# Mutating an antibody Fv against a clostridial WXG100 protein

The target was a WXG100 family type VII secretion target from Clostridia.

Target sequence: MAKASADSEAIRNFSRQVKQYVTQQETLITKLKSQYSTAGSQWNDLQYQKFGQALGELEKTIKKTAPEFLEYSKKLDTKAKQIDVYLGK

Starting Fv, numbered sequentially along each chain: VH: EVQLVESGGGLVQPGGSLRLSCAASGFDFDVYDMNWVRQAPGKGLEWVGFIDNKFNGGTTEYSTSVKGRFTISRDNSKNTLYLQMNSLRAEDTAVYYCARYDSETRSFFWGQGTLVTVSS VL: DIQMTQSPSSLSASVGDRVTITCRASSSIVILHWYQQKPGKAPKLLIYDADTLQSGVPSRFSGSGSGTDYTLTISSLQPEDFATYYCQQGYFLPTTFGQGTKLEIK

Here is the predicted structure of the unmutated complex.
Amino acid sequence: MAKASADSEAIRNFSRQVKQYVTQQETLITKLKSQYSTAGSQWNDLQYQKFGQALGELEKTIKKTAPEFLEYSKKLDTKAKQIDVYLGK
Amino acid sequence: EVQLVESGGGLVQPGGSLRLSCAASGFDFDVYDMNWVRQAPGKGLEWVGFIDNKFNGGTTEYSTSVKGRFTISRDNSKNTLYLQMNSLRAEDTAVYYCARYDSETRSFFWGQGTLVTVSS
Amino acid sequence: DIQMTQSPSSLSASVGDRVTITCRASSSIVILHWYQQKPGKAPKLLIYDADTLQSGVPSRFSGSGSGTDYTLTISSLQPEDFATYYCQQGYFLPTTFGQGTKLEIK
């Protein structure tokens, strides 16, 4: 009873952490792209161009995985609610 | 302060063309996906299309209602988003909003809009 | 395309009332936002990601839901809440909006 209740709260906490991770990851890539543009005022050789391509590929991966993580977060919330209902909460 | 200021709206005849501009300031325009959303008078909101950021090559997507007639472009050196509208129809009459995709909320930051009226 | 259907299309309510607006997606979605729009103004974000209150938005606004069914609630209606409310699914292209709910204060 108390152990199962603690498990539903832990599941909700993990769900919040997943949502927060997705938001932070998207925010950080945006900031990194801005800093890359700033660096380009003094650095614009082949290595600079290759790094820009790598940032673009990283963002594509983030855009692909973010909705999957958000969907999983919602599944975790549903599971926690099911546990609470089962326990009469 | 982040600002999006649309311009170029006006009265145009059916079959005509019009180009809208959206001047962006207060943020690093190059790294954001940009969108156009429209609202017919007294009606709801309709997404028109978007253009990817500089890092993704500025690729575009359009709603089916405008595909083939409208072209979205951006000039990152001028911090400006464009909407070229061709073959205009009466149903294209709307306030056109420029919108920045905000990764922090996964939603839009909106400009104030510019009115396009398509009528004979 | 995912169709977003809001209910009701309009309603009248008194100051202090609890108001509930619903939004249904034609298939399961993961990202849902709520906007408020006053006449002559651009939409203003109220709630993002179904239940997260945007900074500066009064706490009387709240959101809930998952999958296909979503709800915006105003717990105690104020005169300044006269507006049209829109939901938006923001994940699948094309991003789509509900048709709007016009809230009038009696």
């Amino acid at each position: 009873m108390a152990k199962a209740s603690a498990d539903s709260e832990a599941i909700r906490n993990f769900s919040r952490q997943v949502k927060q991770y997705v938001t932070q990851q998207e925010t950080l890539i945006t900031k990194l792209k801005s800093q890359y543009s700033t660096a380009g005022s003094q650095w614009n050789d082949l290595q600079y161009q290759k790094f820009g391509q790598a940032l673009g590929e990283l963002e594509k991966t983030i855009k692909k995985t973010a909705p999957e993580f958000l969907e999983y977060s919602k599944k975790l919330d549903t599971k926690a609610k099911q546990i609470d209902v089962y326990l009469g909460k | 302060e982040v600002q999006l200021v649309e311009s170029g709206g006006g009265l145009v005849q059916p079959g005509g063309s019009l180009r809208l501009s959206c001047a962006a300031s207060g943020f690093d325009f190059d790294v954001y996906d940009m969108n156009w959303v429209r609202q017919a008078p007294g009606k709801g909101l309709e997404w028109v299309g978007f253009i990817d950021n500089k890092f993704n090559g500025g690729t575009t997507e359009y709603s089916t209602s405008v595909k083939g007639r409208f072209t979205i472009s951006r000039d990152n050196s001028k911090n400006t988003l464009y909407l070229q509208m061709n073959s205009l129809r009466a149903e294209d009459t709307a306030v056109y909003y420029c919108a920045r995709y905000d990764s922090e909320t996964r939603s839009f930051f909106w400009g104030q809009g510019t009115l396009v009226t398509v009528s004979s | 395309d995912i169709q977003m259907t809001q209910s009701p299309s309009s309603l009248s309510a008194s100051v202090g009332d609890r108001v509930t607006i619903t939004c249904r997606a034609s298939s399961s979605i993961v990202i849902l936002h709520w906007y408020q729009q006053k006449p002559g103004k651009a939409p203003k974000l109220l709630i993002y990601d179904a239940d997260t209150l945007q900074s500066g938005v009064p706490s009387r606004f709240s959101g809930s839901g998952s999958g296909t069914d979503y709800t915006l609630t105003i717990s105690s209606l104020q005169p300044e809440d006269f507006a049209t409310y829109y939901c938006q699914q923001g994940y699948f292209l094309p991003t789509t909006f509900g048709q709007g709910t016009k809230l009038e204060i009696k």

All structures and binding effects described here were computational predictions, not experimental measurements.

## Heavy S103L

The first mutant modeled was heavy S103L, and it appeared to impair binding severely. Ser103, in CDR-H3, had rested against target Glu26. With leucine there, the complex could not be placed reliably, so no new contacts were available to explain the loss. The starting design remained the incumbent.

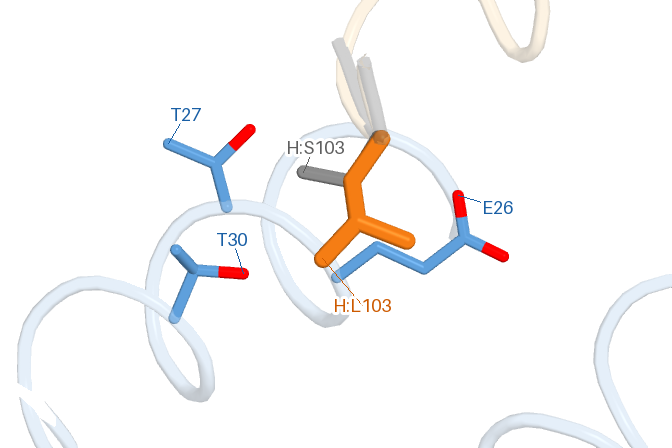
Heavy S103L laid onto the earlier pose near target Glu26, Thr27 and Thr30, with the old side chain gray, the new one orange and target residues blue. Dashes in these pictures mark polar contacts in a single prediction; the text goes by what most predictions agree on, which may be fewer bonds.

## Heavy F55A

Applied to the incumbent, heavy F55A was predicted to disfavor binding strongly. The CDR-H2 phenylalanine had lain against target Lys33, Tyr36 and Leu55, where a ring can cover both hydrophobic side chains and the aliphatic stem of a lysine. The mutant gave no dependable pose, plausibly because a methyl group could not span that patch.

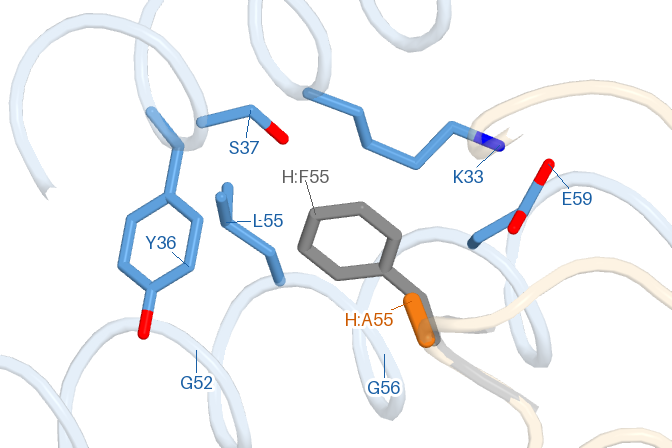
Heavy F55A superposed on the earlier pose, with target Lys33, Tyr36 and Leu55.

## Heavy V31Q

Relative to the incumbent, heavy V31Q seemed to disfavor formation of the modeled complex. Val31 in CDR-H1 had touched target Lys33 and hydrogen-bonded to it through its own backbone. Glutamine kept both interactions, reached target Ser34 and added hydrogen bonds to the main chain of Lys33 and Ser34. The extra contacts did not pay off, perhaps because they failed to offset the cost of stripping water from an amide.

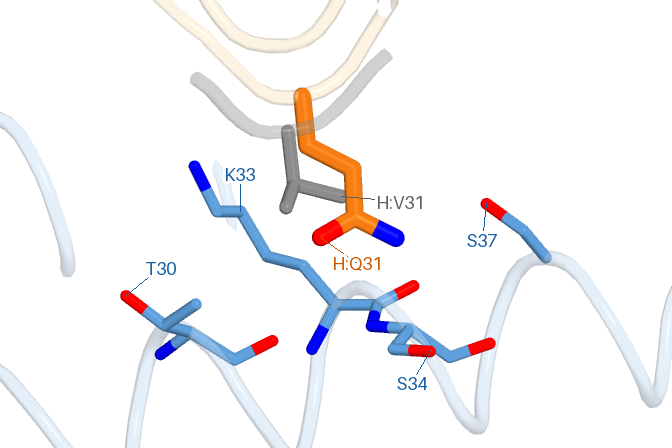
Heavy V31Q beside target Thr30, Lys33 and Ser34.

## Heavy V31Y

For this binder, heavy V31Y greatly hindered predicted binding. Valine's close approach to target Lys33 gave way to an uncertain binding mode. An aromatic ring may simply have been too bulky at a position whose backbone sat within hydrogen-bonding distance of the target.

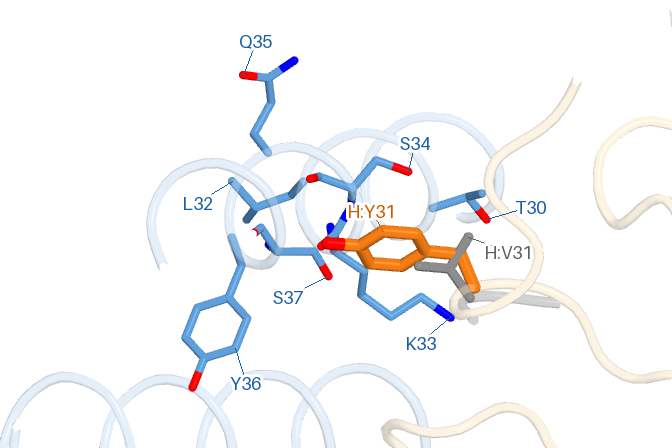
Heavy V31Y overlaid on the earlier pose, near target Lys33, Ser34 and Tyr36.

## Light Y91W

Next came light Y91W, which appeared to impair binding in the model. Tyr91 of CDR-L3 had leaned against target Pro67, a familiar pairing of an aromatic face with a proline ring. Tryptophan can pair that way too, but the mutant had no trustworthy pose, and the reason for the decline stayed unclear.

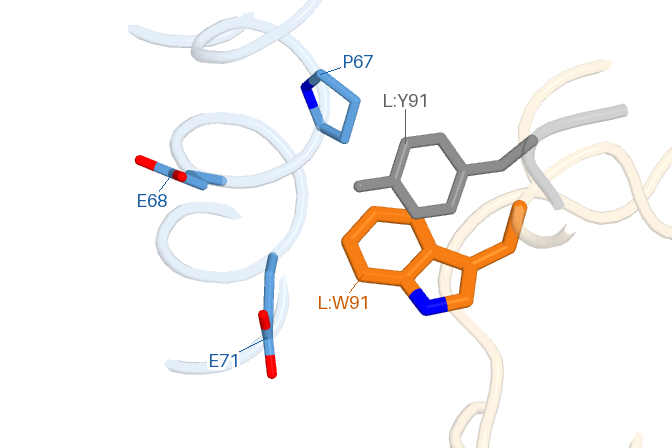
Light Y91W with target Pro67, Glu68 and Glu71.

## Heavy D28N + heavy S103Y + light D49N

Applied together, heavy D28N + heavy S103Y + light D49N strongly disfavored computed binding. Heavy Asp28 had hydrogen-bonded to target Ser34, heavy Ser103 had met target Glu26, and light Asp49 in CDR-L2 had only grazed target Lys19, Leu70 and Lys74. The mutant lost two negative charges and gained a large ring, and its placement was too uncertain to show which change mattered.

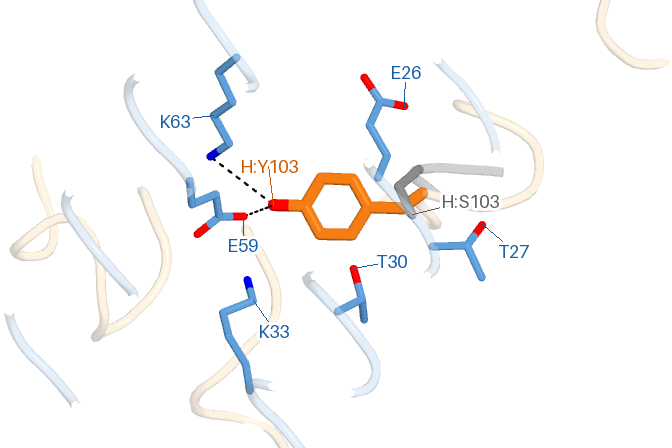
Heavy S103Y with target Glu26, Thr30, Lys33, Glu59 and Lys63.

## Heavy D33E + heavy S103R + light I31W

Relative to the incumbent, heavy D33E + heavy S103R + light I31W seemed to disfavor the predicted complex. Heavy Glu33 in CDR-H1 preserved the aspartate's salt bridge to target Lys63. Light Trp31 in CDR-L1 kept isoleucine's contact with target Leu70 and extended to Pro67, while the backbone of light Val30 gained a hydrogen bond to target Lys74.

Heavy Arg103 formed salt bridges to target Glu26 and Glu59, which serine could not, but also came close to target Lys33 and Lys63. Heavy Asp52 ended up near target Glu59 as well. With acids and bases so closely interleaved, repulsion may have outweighed the new attractions, although no single mutation could be blamed.

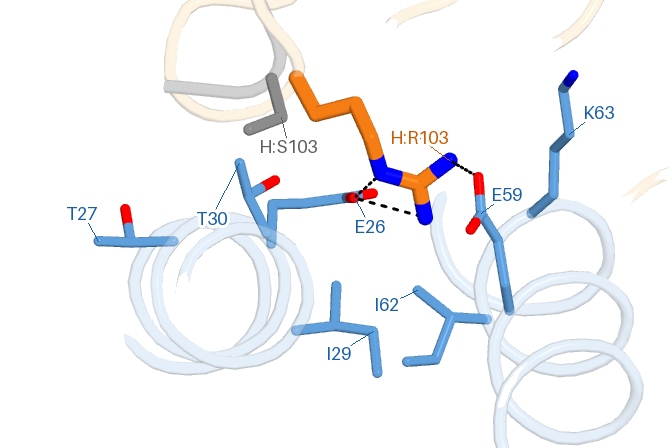
Heavy S103R among target Glu26, Thr30, Glu59 and Lys63.

## Heavy Y32F + heavy F55V + light D49T

For this binder, heavy Y32F + heavy F55V + light D49T was expected to hinder binding badly, and no reliable pose emerged. Heavy Tyr32 had merely brushed target Thr30, and light Asp49 had been similarly peripheral. Given the alanine result, removing the Phe55 ring from target Lys33, Tyr36 and Leu55 was the likeliest cause, but it was not isolated here.

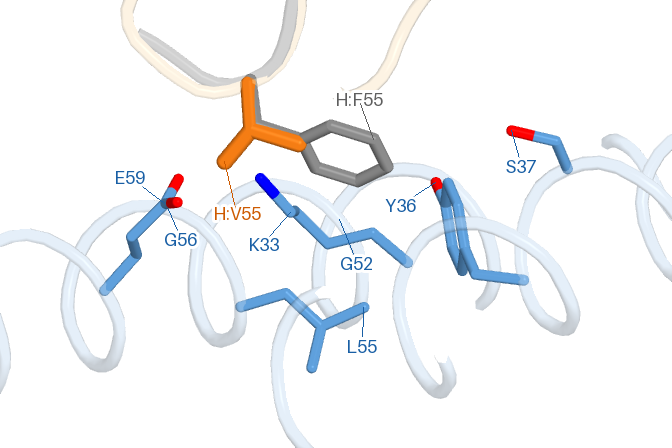
Heavy F55V laid onto the earlier pose, facing target Lys33, Tyr36 and Leu55.

## Light Y91H

When light Y91H was modeled, it appeared to impair binding severely. Histidine offered a smaller, more polar ring in place of the tyrosine against target Pro67, and the complex was left unresolved. Both alternative rings had now fared worse than tyrosine, with no contacts to say why.

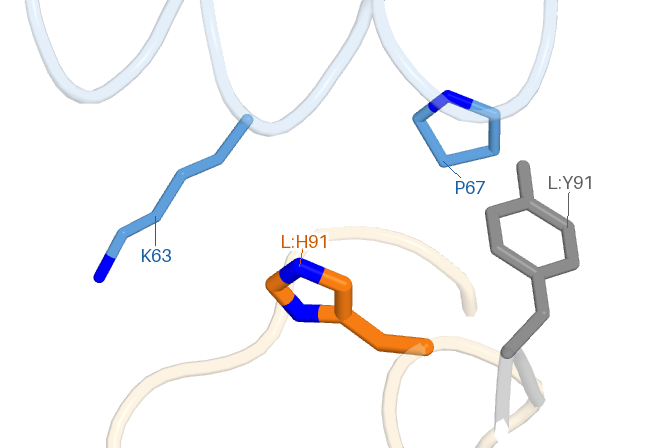
Light Y91H near target Lys63 and Pro67.

## Heavy D33E + N53R + F55V

Applied to the incumbent, heavy D33E + N53R + F55V sharply disfavored predicted binding. The mutations disturbed Asp33's salt bridge to target Lys63, Asn53's hydrogen bond to target Glu59 and Phe55's hydrophobic seat all at once, and no credible pose remained. Glutamate had maintained the salt bridge in an earlier mutant, which put more suspicion on the two CDR-H2 changes without separating them.

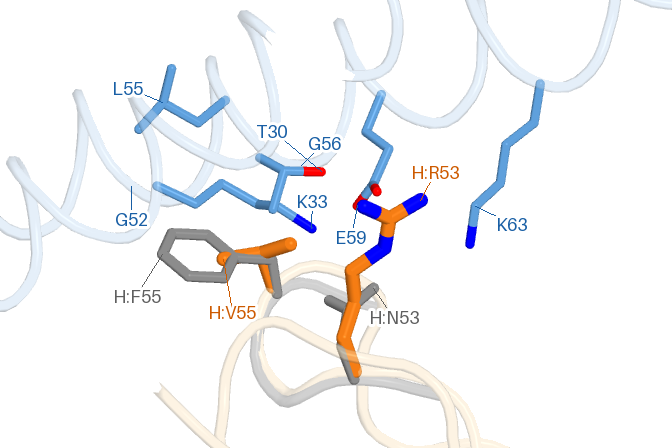
Heavy F55V and N53R superposed on the earlier pose, with target Lys33, Leu55, Glu59 and Lys63.

## Heavy V31I

Relative to the incumbent, heavy V31I seemed to favor formation of the modeled complex. Isoleucine retained valine's backbone hydrogen bond and contact with target Lys33, and also reached Ser34. Nearby, heavy Lys54 gained a hydrogen bond to target Ser37 and heavy Phe55 met target Gly52, while heavy Asp28 lost its bond to target Ser34.

Set beside glutamine and tyrosine, this suggested that the site welcomed a little more nonpolar volume, but neither an amide nor a ring. The mutant became the incumbent.

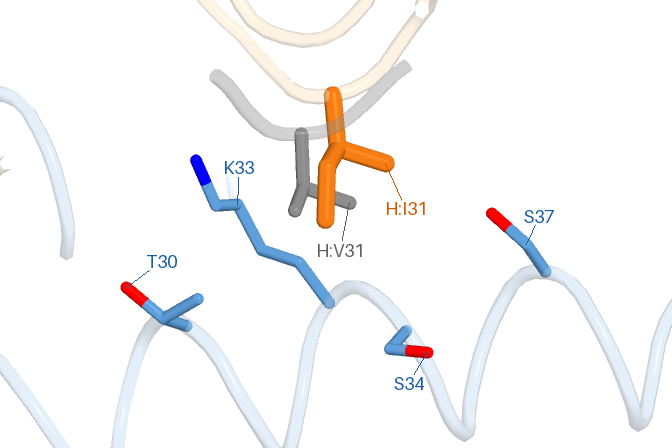
Heavy V31I against target Lys33 and Ser34, with Thr30 and Ser37 nearby.

## Heavy N56L

For this binder, heavy N56L was roughly neutral for predicted binding. Asn56 in CDR-H2 had hydrogen-bonded to target Glu59 and touched Lys60. Leucine gave up that bond and lay along Glu59, Lys60 and Lys63, whose long stems offer some nonpolar surface. Heavy Arg106 gained a hydrogen bond to target Thr23, but the recently acquired contacts with target Ser37 and Gly52 disappeared. It looked like an even trade, and the incumbent was kept.

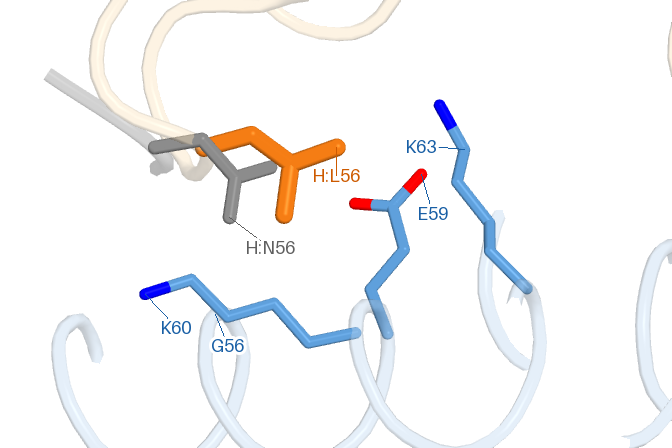
Heavy N56L alongside target Glu59, Lys60 and Lys63.

## Heavy N56L + heavy G58E + light Y91M

The next model combined heavy N56L + heavy G58E + light Y91M, and it appeared to enhance binding. Leu56 made the same exchange as before, again with loss of the contacts to target Ser37 and Gly52. Heavy position 58 in CDR-H2 had no persistent target contact as either glycine or glutamate. Light Met91 let go of target Pro67, and heavy Asp33 now sat close to the like-charged target Glu59.

These contacts did not explain the gain. Since N56L alone had been neutral, it presumably came from one of the other mutations or from the combination. All three were carried into the new incumbent.

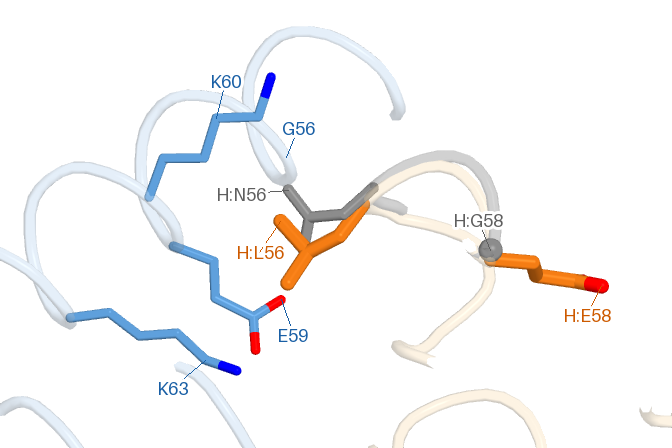
Heavy N56L and G58E with target Gly56, Glu59, Lys60 and Lys63.

## Heavy N53G

Applied to this incumbent, heavy N53G strongly disfavored computed binding. Glycine could not replace Asn53's hydrogen bond to target Glu59, and heavy Glu104 also came away from target Thr27. Contacts between heavy Asp28 and target Ser34, and between light Met91 and target Pro67, appeared but did not compensate. With Asn56 already gone, Glu59 may have depended on Asn53 as its polar partner, and glycine may also have loosened CDR-H2.

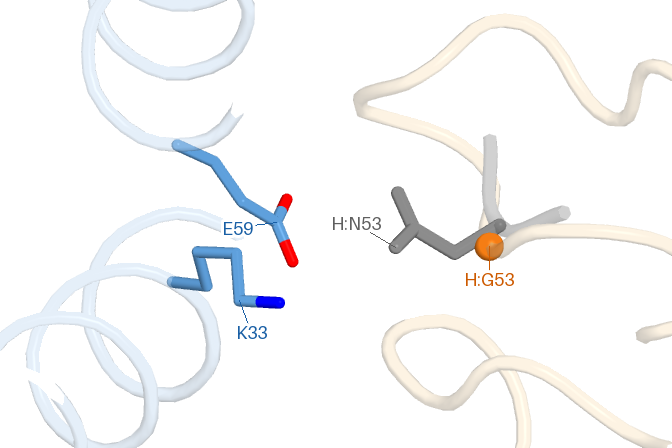
Heavy N53G near target Lys33 and Glu59.

## Heavy S103L

Relative to the incumbent, heavy S103L seemed to favor the predicted complex. In this background Ser103 had been hydrogen-bonded to target Thr30, whereas leucine lay against target Glu26 and Lys63, spanning two helices without adding charge. Heavy Phe55 regained target Gly52, and light Val30 shifted from target Leu70 to Pro67. Heavy Leu56 lost touch with target Lys63, as did heavy Arg106 with target Leu70.

The same mutation had been severely damaging in the starting design's prediction. The intervening changes may have settled the Fv in a position that accommodated leucine, though which of them did so was unknown. This mutant became the incumbent.

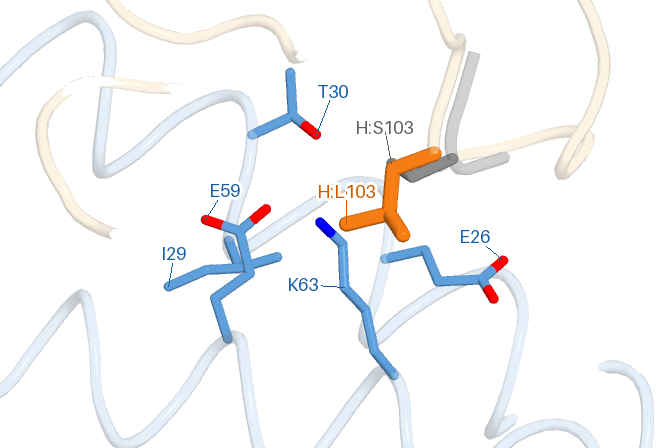
Heavy S103L amid target Glu26, Ile29, Thr30, Glu59 and Lys63.

## Heavy I31W + D33S + L103H

For this binder, heavy I31W + D33S + L103H greatly hindered predicted binding and left the pose in doubt. It put a bulky ring where Ile31 had met target Lys33 and Ser34, removed the charge pairing with target Lys63, and placed a polar ring where Leu103 had met target Glu26 and Lys63. Any of these could have contributed, with the tryptophan recalling the earlier tyrosine at position 31.

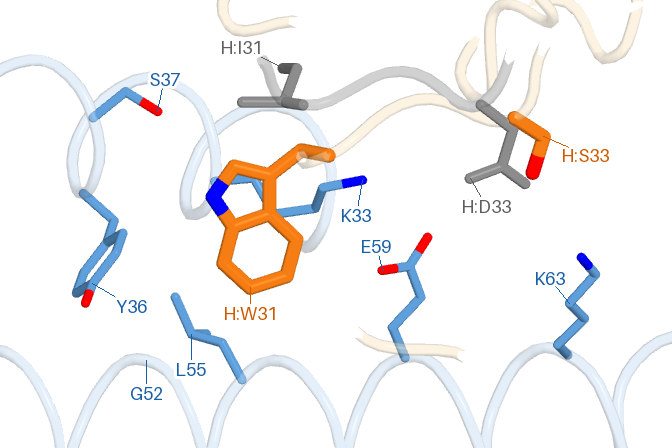
Heavy I31W and D33S with target Lys33, Tyr36, Glu59 and Lys63.

## Heavy D33T

Modeled on its own, heavy D33T appeared to impair binding severely. Asp33 had formed a salt bridge with target Lys63 while sitting uncomfortably near target Glu59. Threonine removed the charge behind both effects, and the complex could no longer be placed with confidence. The salt bridge was probably worth much more than the repulsion cost.

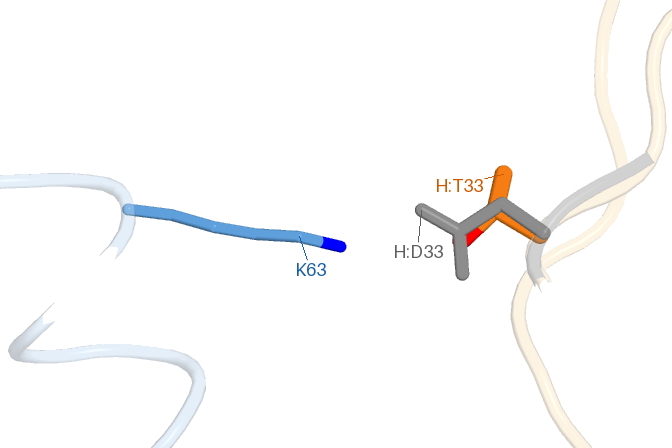
Heavy D33T laid onto the earlier pose beside target Lys63.

## Heavy R106S

Applied to the incumbent, heavy R106S was predicted to disfavor binding. Arg106 in CDR-H3 had formed a salt bridge with target Glu26, whereas the short, neutral serine made no lasting target contact. Light Val30 also slipped from target Pro67 back to Leu70. The lost ion pair was the most likely explanation, and the incumbent stood.

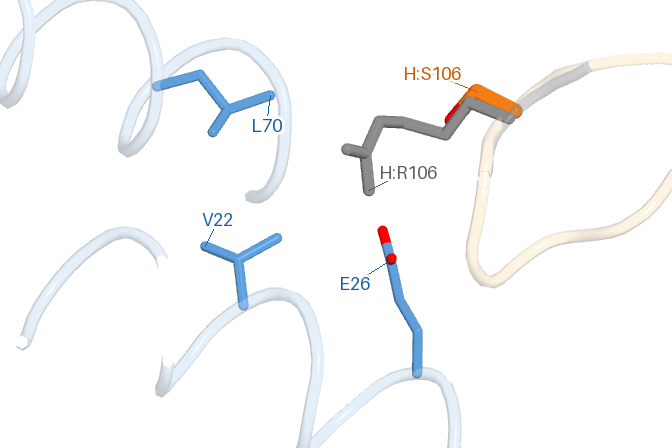
Heavy R106S with target Val22, Glu26 and Leu70.

## The final design

The best design carried heavy V31I + N56L + G58E + S103L together with light Y91M. It had a confidently modeled interface and was predicted to bind far better than the starting Fv.

Final sequence: VH: EVQLVESGGGLVQPGGSLRLSCAASGFDFDIYDMNWVRQAPGKGLEWVGFIDNKFLGETTEYSTSVKGRFTISRDNSKNTLYLQMNSLRAEDTAVYYCARYDLETRSFFWGQGTLVTVSS VL: DIQMTQSPSSLSASVGDRVTITCRASSSIVILHWYQQKPGKAPKLLIYDADTLQSGVPSRFSGSGSGTDYTLTISSLQPEDFATYYCQQGMFLPTTFGQGTKLEIK

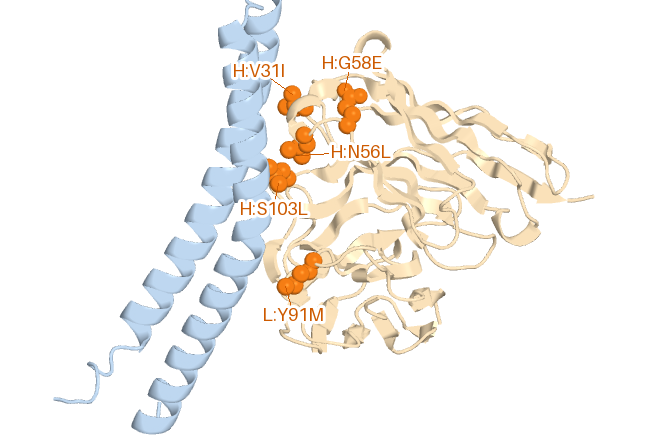
The final complex, with the target pale blue, the binder pale orange and side chains that differ from the start as orange spheres.

## What this target wanted from a binder

The predictions favored a heavy-chain grip built on one aromatic anchor and a few polar partners. Heavy position 55 wanted phenylalanine over target Lys33, Tyr36, Gly52 and Leu55. Heavy Asp33 supplied an acid for target Lys63, heavy Asn53 a hydrogen bond for target Glu59, and heavy Arg106 a long basic side chain for target Glu26. Single mutations that stripped any of these away lowered predicted binding.

Around those anchors, the models favored medium-sized aliphatic residues. Isoleucine suited heavy position 31 against target Lys33 and Ser34. Leucine suited heavy 103 against target Glu26 and Lys63, though only in the later background, and was tolerated at heavy 56. The light chain offered Val30 and Ile31 to target Pro67, Leu70 and Glu71, while the separate contributions of light Met91 and heavy Glu58 remained unresolved.

The predictions argued against small residues at heavy 55, an amide or aromatic ring at heavy 31, and tryptophan or histidine at light 91. They also suggested caution with new charges amid the target's interleaved glutamates and lysines, where a salt bridge could bring a repulsive neighbor with it.